The surface that this nanobody covers on a metal-sulfur cluster assembly factor from Bacteroidota runs from an N-terminal helix, across the edge of a β-strand, to a stretch of loop and helix near the C-terminus. Nonpolar side chains lie among charged ones throughout. In the starting design, the binder's CDR1 and CDR2 loops meet the N-terminal helix and its CDR3 loop runs along the strand, while CDR2, CDR3 and the framework share the C-terminal stretch.

Target sequence: METKAPDTLERVLETLKYIIDPEIGINIVDLGLVYKVTAEEERIYIELTLTTKGCPMSGTITTATQQILKRMFPTHGIEVELVWWPMWSPELITDEGRRQLDKM

Starting nanobody: QVQLQESGGGTVQPGGSLKLSCSAAPESFSRLFAVGWFRQAPGQEREFVAGIILTLGTTYYADSVKGRFTISRDNAMNAVYLQMNSVKAEDTAVYYCAAQTEYRIPNSPENYAYWGQGTQVTVSS

Structure prediction before any mutation:
């Protein structure tokens, strides 16, 4: 019975909003950098991208993502993967992300 | 298995309004994470219109509809709505609702597992 999967996905996405892209200053969810979240009973799998391929900050963002999820979901195995397809574009930014960018 | 049903399509004058609905049975709807609307005009590929994460209320809009269309949810009615205001001739298309049971970025039709059969919207004077 999978009655709680949407709640776990929601909690994961809210947790990911604590991760800030250091170049832009907006969280990775509102920048549209989170491509996939799969929440299973004992596993959370995340696909992330970055605004620039080959960015030296890629290890920092993936490590921070894994660390916060391990803290918040201690009973789950956490997998974080960087992906580059489809290529990121500004149209993936959420309405909230655009509002925050407008304030800068 | 999720069965999505669109309704509310029809003919509307330029500048007018129309409201589309996407619904599912309660037990199916409770398993959905997100719903999106796509549209397809003759000779074109399906394009993203709007999306909503059902539990969070987070919304996404294609630039072509921003400010004119509003996506909303009514979890008690097991439905998602697309309010189409200030419609233009280029909004003429078959509109499809689609759903995810896991999170994927909302803009691509391949990221949605379930699809309705579509409802026609025609903007004509």
């Amino acid at each position: 019975m999978e009655t709680k999967a949407p709640d776990t996905l929601e909690r994961v996405l809210e947790t990911l909003k604590y991760i800030i892209d250091p170049e832009i200053g907006i969280n990775i969810v509102d920048l549209g950098l989170v491509y996939k979240v799969t929440a299973e009973e004992e596993r959370i799998y995340i696909e992330l991208t970055l605004t620039t391929k080959g960015c030296p900050m890629s290890g920092t963002i993936t490590t921070a993502t894994q660390q916060i999820l391990k803290r918040m979901f201690p009973t789950h195995g956490i997998e974080v993967e960087l992906v580059w397809w489809p290529m990121w574009s500004p149209e993936l930014i959420t309405d909230e992300g655009r509002r925050q960018l407008d304030k800068m | 298995q999720v069965q999505l049903q669109e309704s509310g399509g029809g003919t509307v004058q330029p500048g007018g309004s129309l409201k589309l609905s996407c619904s599912a049975a309660p037990e199916s709807f409770s398993r959905l994470f997100a719903v999106g609307w796509f549209r397809q005009a003759p000779g074109q590929e399906r394009e993203f219109v709007a999306g909503i994460i059902l539990t969070l209320g987070t919304t996404y809009y294609a630039d072509s509809v921003k400010g004119r269309f509003t996506i909303s949810r009514d979890n008690a009615m097991n439905a998602v709505y697309l309010q189409m205001n200030s419609v233009k001739a280029e909004d003429t298309a078959v509109y499809y609702c689609a759903a995810q049971t896991e999170y994927r970025i909302p803009n691509s039709p391949e990221n949605y597992a379930y699809w309705g059969q579509g409802t026609q919207v025609t903007v004509s004077s």

All structures and changes in binding described here are computed, with nothing measured in a laboratory. Each design is made from the best one so far, called the incumbent. Residues belong to the binder unless marked as the target's.

The first design carries T55->I in CDR2, where the threonine forms a hydrogen bond with target E10 on the N-terminal helix. Predicted binding is far weaker, and the starting design remains the incumbent. The mutant cannot be placed reliably on the target, so there are no new contacts to read. Isoleucine has no hydroxyl, and a plausible explanation is that it takes a polar partner away from the target's carboxylate.

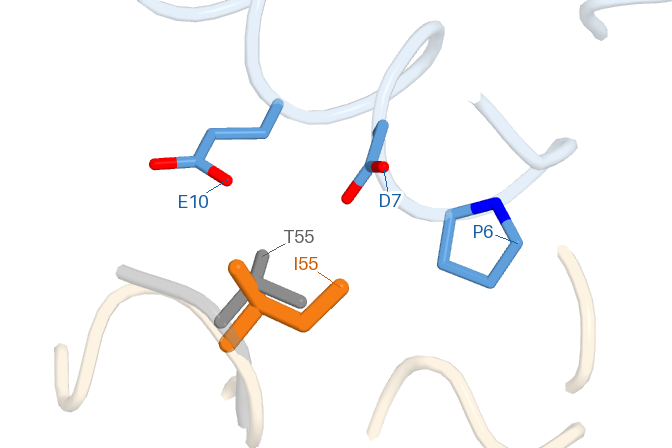
T55->I near target P6, D7 and E10, with the old side chain in gray, the new one in orange and target residues in blue. Only one of the repeated predictions is pictured each time, with dashes for its possible hydrogen bonds; the text counts only contacts that most of the models share.

R31->F changes a CDR1 arginine that only grazes target P6. The result is a better predicted binder and becomes the incumbent. F31 merely brushes target K4, while over in CDR3, I105 gains contact with target P86. So little direct contact does not explain the improvement, which may come from how the loop sits.

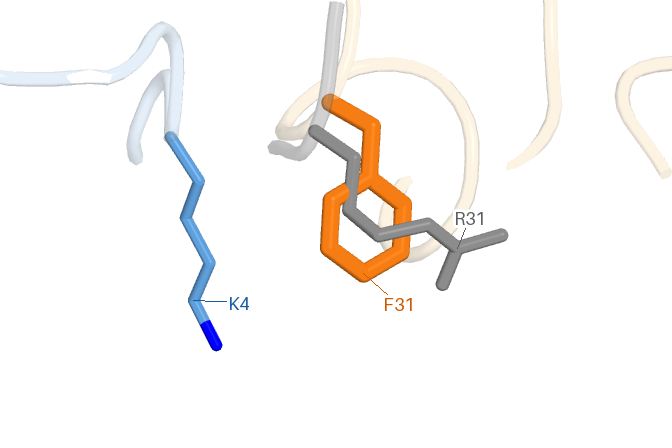
R31->F beside target K4.

In CDR3, R104->E replaces an arginine that lies against target K36, putting positive charges close together. Predicted binding is stronger, and the mutation is carried forward. E104 still rests on that lysine, and Y60 and P106 both gain contact with target L92. Relief of charge repulsion is the likely reason, since no salt bridge appears.

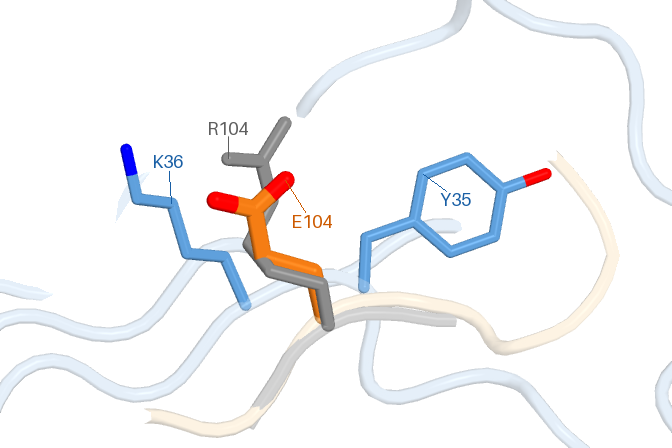
R104->E with target Y35 and K36.

P106->V alters the CDR3 proline that now leans on target L92. This design is a much poorer predicted binder, so the proline stays. Valine finds no lasting contact with the target, and F33 loses touch with target P6. Proline restricts the backbone, and it may hold CDR3 in a shape that suits this surface.

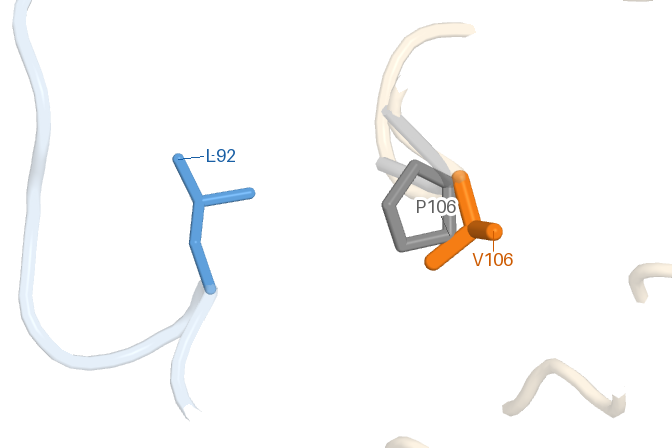
P106->V beside target L92.

F33->W enlarges the CDR1 ring that sits against target P6, L9 and L13. Predicted binding weakens sharply, and the incumbent stands. Tryptophan keeps those partners and adds target E10, and Y103 reaches target L9, but L56 loses target E14 and Y61 loses target D95. The bulkier ring probably shifts the binder on the helix, a reminder that touching more of the target need not mean fitting it better.

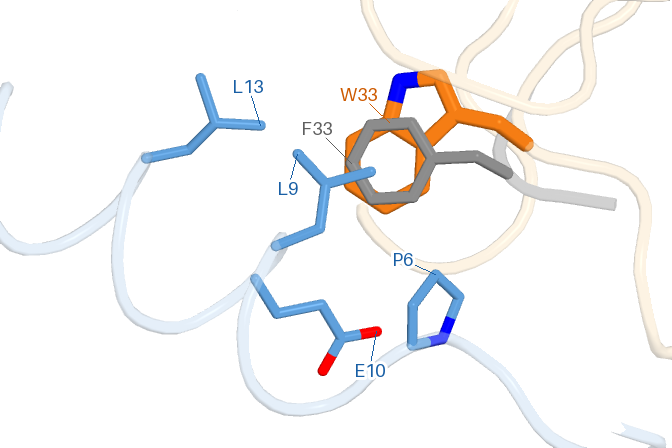
F33->W among target P6, L9, E10 and L13.

Y103->F removes a hydroxyl from CDR3. The tyrosine nestles among target L13, V34, Y35, K36 and V37, hydrogen-bonds to the backbone of target V34, and pairs its own backbone with that of target V37. Predicted binding is stronger, making this the new incumbent. Phenylalanine preserves the packing and the backbone pairing, and framework F48 gains contact with target E91. The lost hydrogen bond may not have repaid the cost of taking a hydroxyl out of water in this largely nonpolar spot.

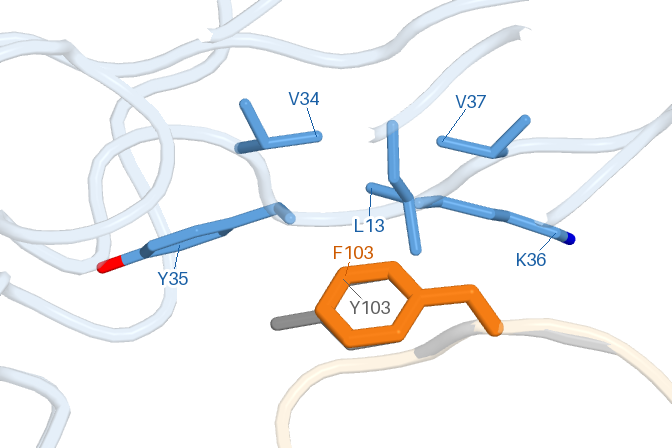
Y103->F with target L13, V34, Y35, K36 and V37.

The next design combines T59->S + T101->V. T59, in CDR2, shares a backbone-to-backbone hydrogen bond with target D95, and T101, in CDR3, scarcely reaches target L9. Predicted binding is essentially unchanged, and neither mutation is kept. Serine makes the same backbone bond and valine stays just as marginal, so neither side chain seems to alter the interface much.

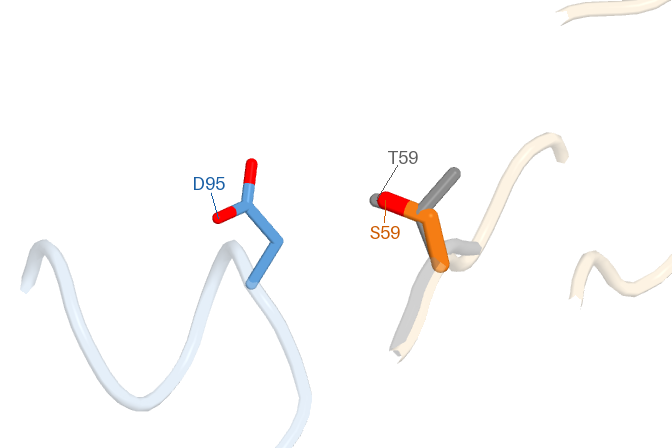
T59->S beside target D95.

P106->L puts a longer nonpolar side chain in place of the proline resting on target L92. It gives a poorer predicted binder and is set aside. Leucine settles against nothing on the target, and F48 parts from target E91. As with valine, hydrophobicity alone appears unable to replace the shape of proline.

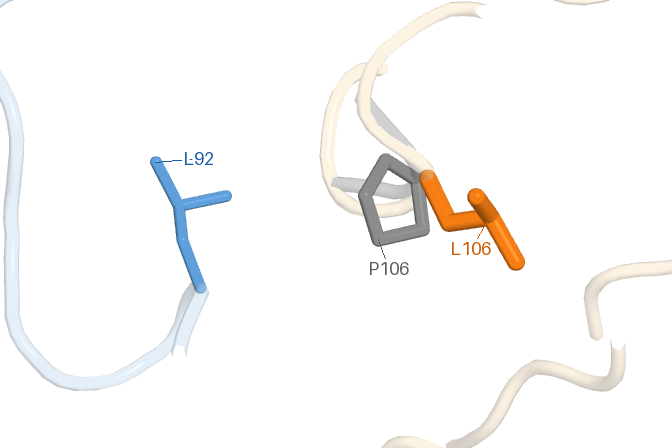
P106->L next to target L92.

F33->L trades the aromatic ring, which in the incumbent touches target L9 and L13, for a smaller branched group. Predicted binding holds about level, and F33 is retained. Leucine reaches only target L9. Meanwhile F48 and N107 lose their interactions with target E91, and P106 comes off target L92. The contacts do not explain why these losses cost so little.

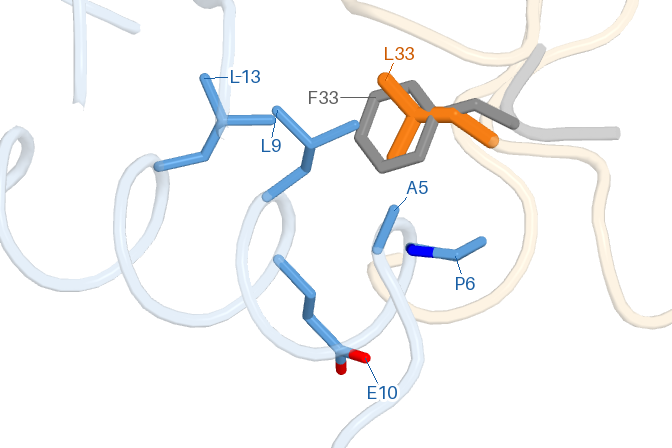
F33->L among target A5, P6, L9, E10 and L13.

At the same position, F33->M swaps the ring lying on target L9 and L13 for an unbranched chain. Predicted binding is weaker, leaving the incumbent in place. Methionine also keeps only target L9, while F48 loses target E91, E102 loses target L9 and P106 loses target L92. Leucine gives up target L13 too, so that loss alone cannot be the cause. The greater flexibility of methionine may be what separates them.

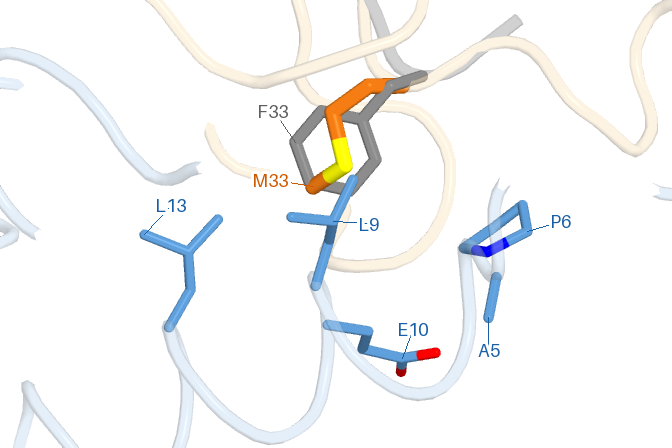
F33->M among target A5, P6, L9, E10 and L13.

P106->R introduces a long, charged side chain where proline meets target L92. The design is a far poorer predicted binder and is dropped. Arginine lies against target Y35 and P86 and forms a salt bridge with target E47, and I105 picks up target G32. However, L56 leaves target E10 and E14, and target E91 loses F48 and ends up near the like-charged D63. The binder seems to shift, at a cost the salt bridge does not cover.

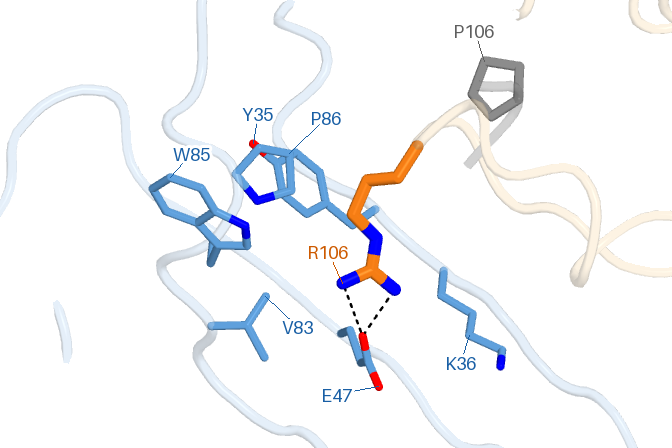
P106->R, with the old binder laid onto the new pose, near target Y35, K36, E47, V83, W85 and P86.

T59->P changes the CDR2 residue whose backbone bonds to that of target D95. Predicted binding is much weaker, so threonine remains. Proline makes no consistent contact, and F48, L56 and T58 lose target E91, L13 and T94, respectively. Proline lacks an amide hydrogen and constrains the chain, and either property could break the backbone pairing.

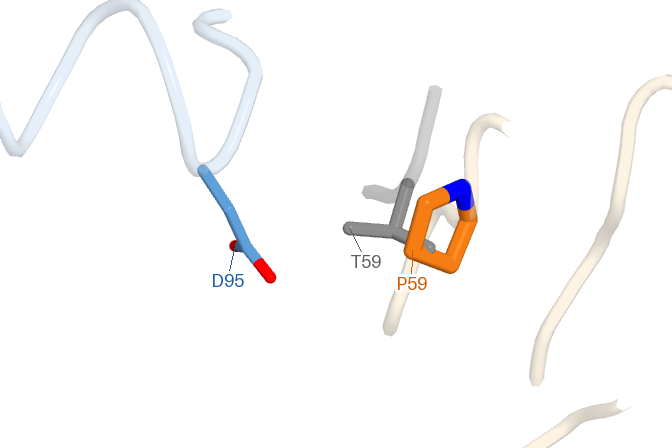
T59->P beside target D95.

T59->S now comes on its own, trimming a methyl group from the residue paired with target D95. There is no appreciable change in predicted binding, and the incumbent carries on. The backbone hydrogen bond survives, suggesting that the methyl group matters little. It also suggests that T101->V is close to neutral in the earlier pair.

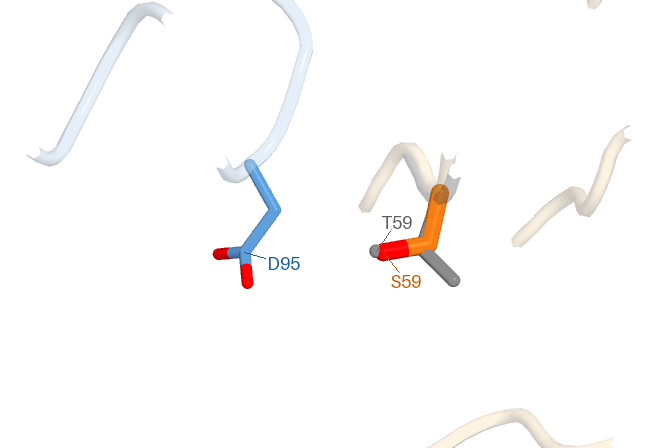
T59->S alone, with target D95.

N107->S shortens a CDR3 asparagine that hydrogen-bonds to target E91 and rests on target L92. This makes a poorer predicted binder, which is not kept. Serine loses the hydrogen bond and only skims target L92, from which Y60 and I105 also withdraw. Target E91 loses F48 and lies close to the negative D63. The reach of the asparagine amide probably helps seat this whole side of the interface.

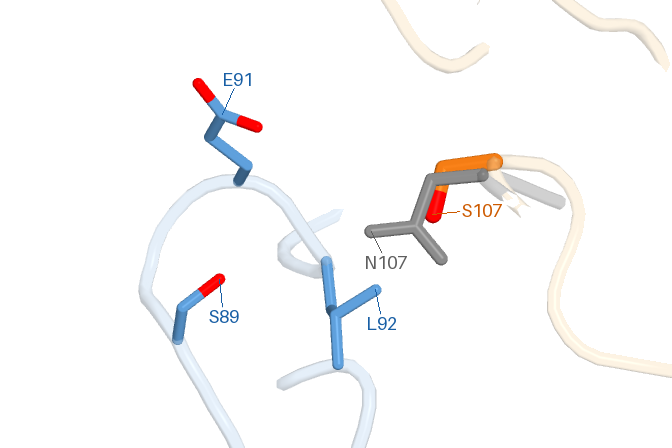
N107->S with target S89, E91 and L92.

T58->I + S108->R changes CDR2 and CDR3 together. T58 lies against target T94, whereas S108 has no regular partner on the target. Predicted binding is stronger, and both mutations enter the incumbent. I58 stays on target T94 and R108 reaches target P86, although P106 slips off target L92. A larger nonpolar surface at position 58 or the longer reach at 108 could be responsible, but no design separates their effects.

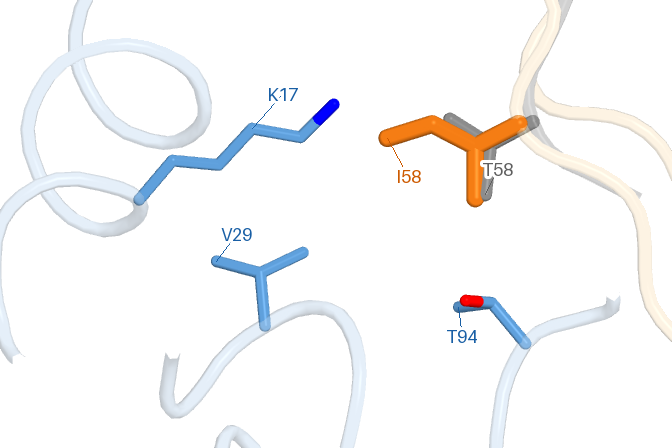
T58->I with target K17, V29 and T94.

T59->Q places a longer polar side chain on the residue that pairs with the backbone of target D95. Predicted binding is much the same, and the mutation is left behind. Glutamine keeps the backbone bond, as serine does. What counts at this position appears to be the main chain.

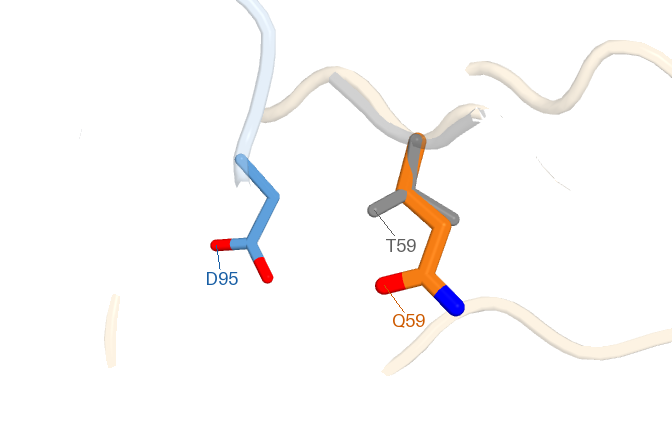
T59->Q beside target D95.

F103->L removes the ring that sits among target L13, V34, Y35, K36 and V37. The mutant is a poorer predicted binder, so phenylalanine stays. Leucine keeps the backbone bond to target V37 but no longer touches target Y35, and E104 loses target K36. E102 gains a hydrogen bond to target T38 and P106 returns to target L92, apparently without compensating. A broad, flat ring likely fills this site more completely.

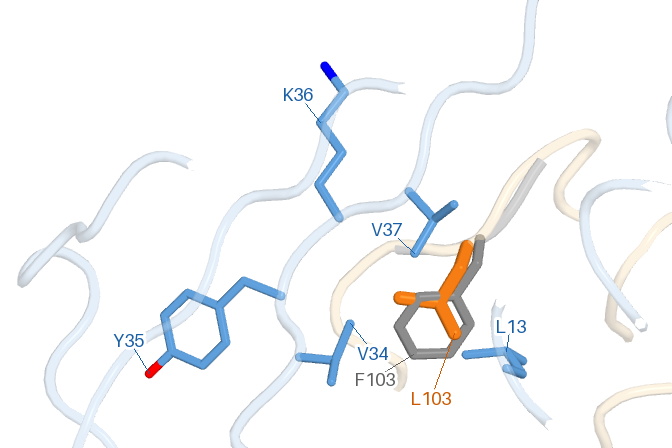
F103->L with target L13, V34, Y35, K36 and V37.

L56->M changes the CDR2 leucine that lies across target E10, L13 and E14. Predicted binding is about equal, and leucine is retained. Methionine touches the same residues, which suggests that either of these medium-sized nonpolar side chains can cover this part of the helix.

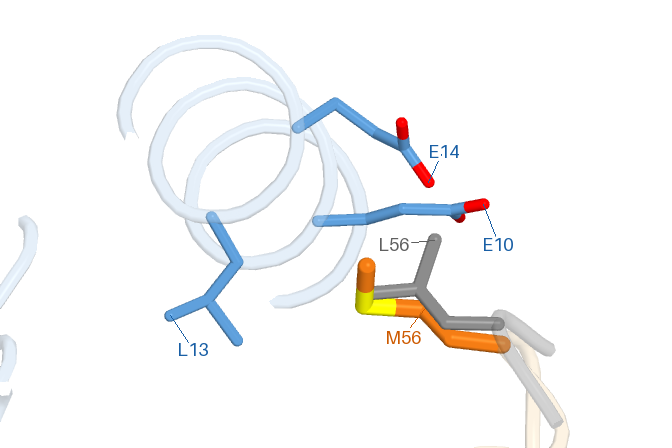
L56->M against target E10, L13 and E14.

The best design overall carries R31->F + T58->I + Y103->F + R104->E + S108->R. It is a far better predicted binder than the starting nanobody, and its interface is modelled with confidence.

Final sequence: QVQLQESGGGTVQPGGSLKLSCSAAPESFSFLFAVGWFRQAPGQEREFVAGIILTLGITYYADSVKGRFTISRDNAMNAVYLQMNSVKAEDTAVYYCAAQTEFEIPNRPENYAYWGQGTQVTVSS

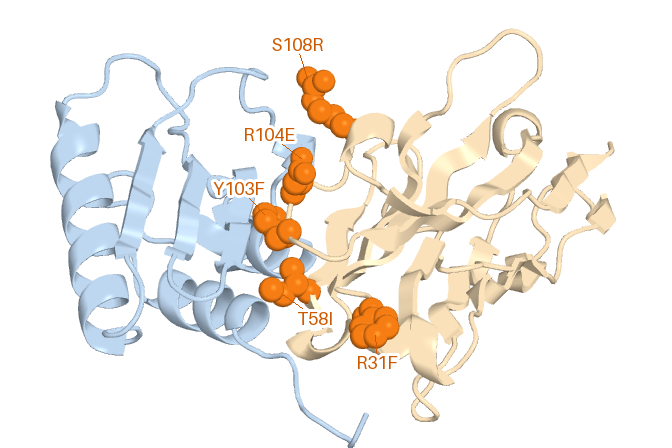
The whole final complex, with the target in pale blue, the binder in pale orange and the side chains that differ from the start as orange spheres.

Along the target's strand, the predictions favor a CDR3 that pairs backbone to backbone, F103 with target V37 and I105 with target Y35. Position 103 does best with an aromatic ring that has no hydroxyl, and position 104, beside target K36, does better with an acidic side chain than a basic one. Proline outperforms every replacement tried at 106, probably through loop shape, since its own contact is absent from the final design.

On the N-terminal helix, they favor a hydrogen-bonding threonine at 55 for target E10, leucine or methionine at 56, and phenylalanine or leucine at 33. Phenylalanine is preferred to arginine at 31 for reasons that remain unclear. On the C-terminal stretch, they favor asparagine at 107 for target E91 and L92, a backbone at 59 that can bond to target D95, and I58 with R108, taken as a pair, against target T94 and P86.

The changes predicted to cost most, and so the first to avoid, are isoleucine in place of the polar T55, the bulk of tryptophan at 33, a proline at 59, and valine or arginine in place of the proline at 106.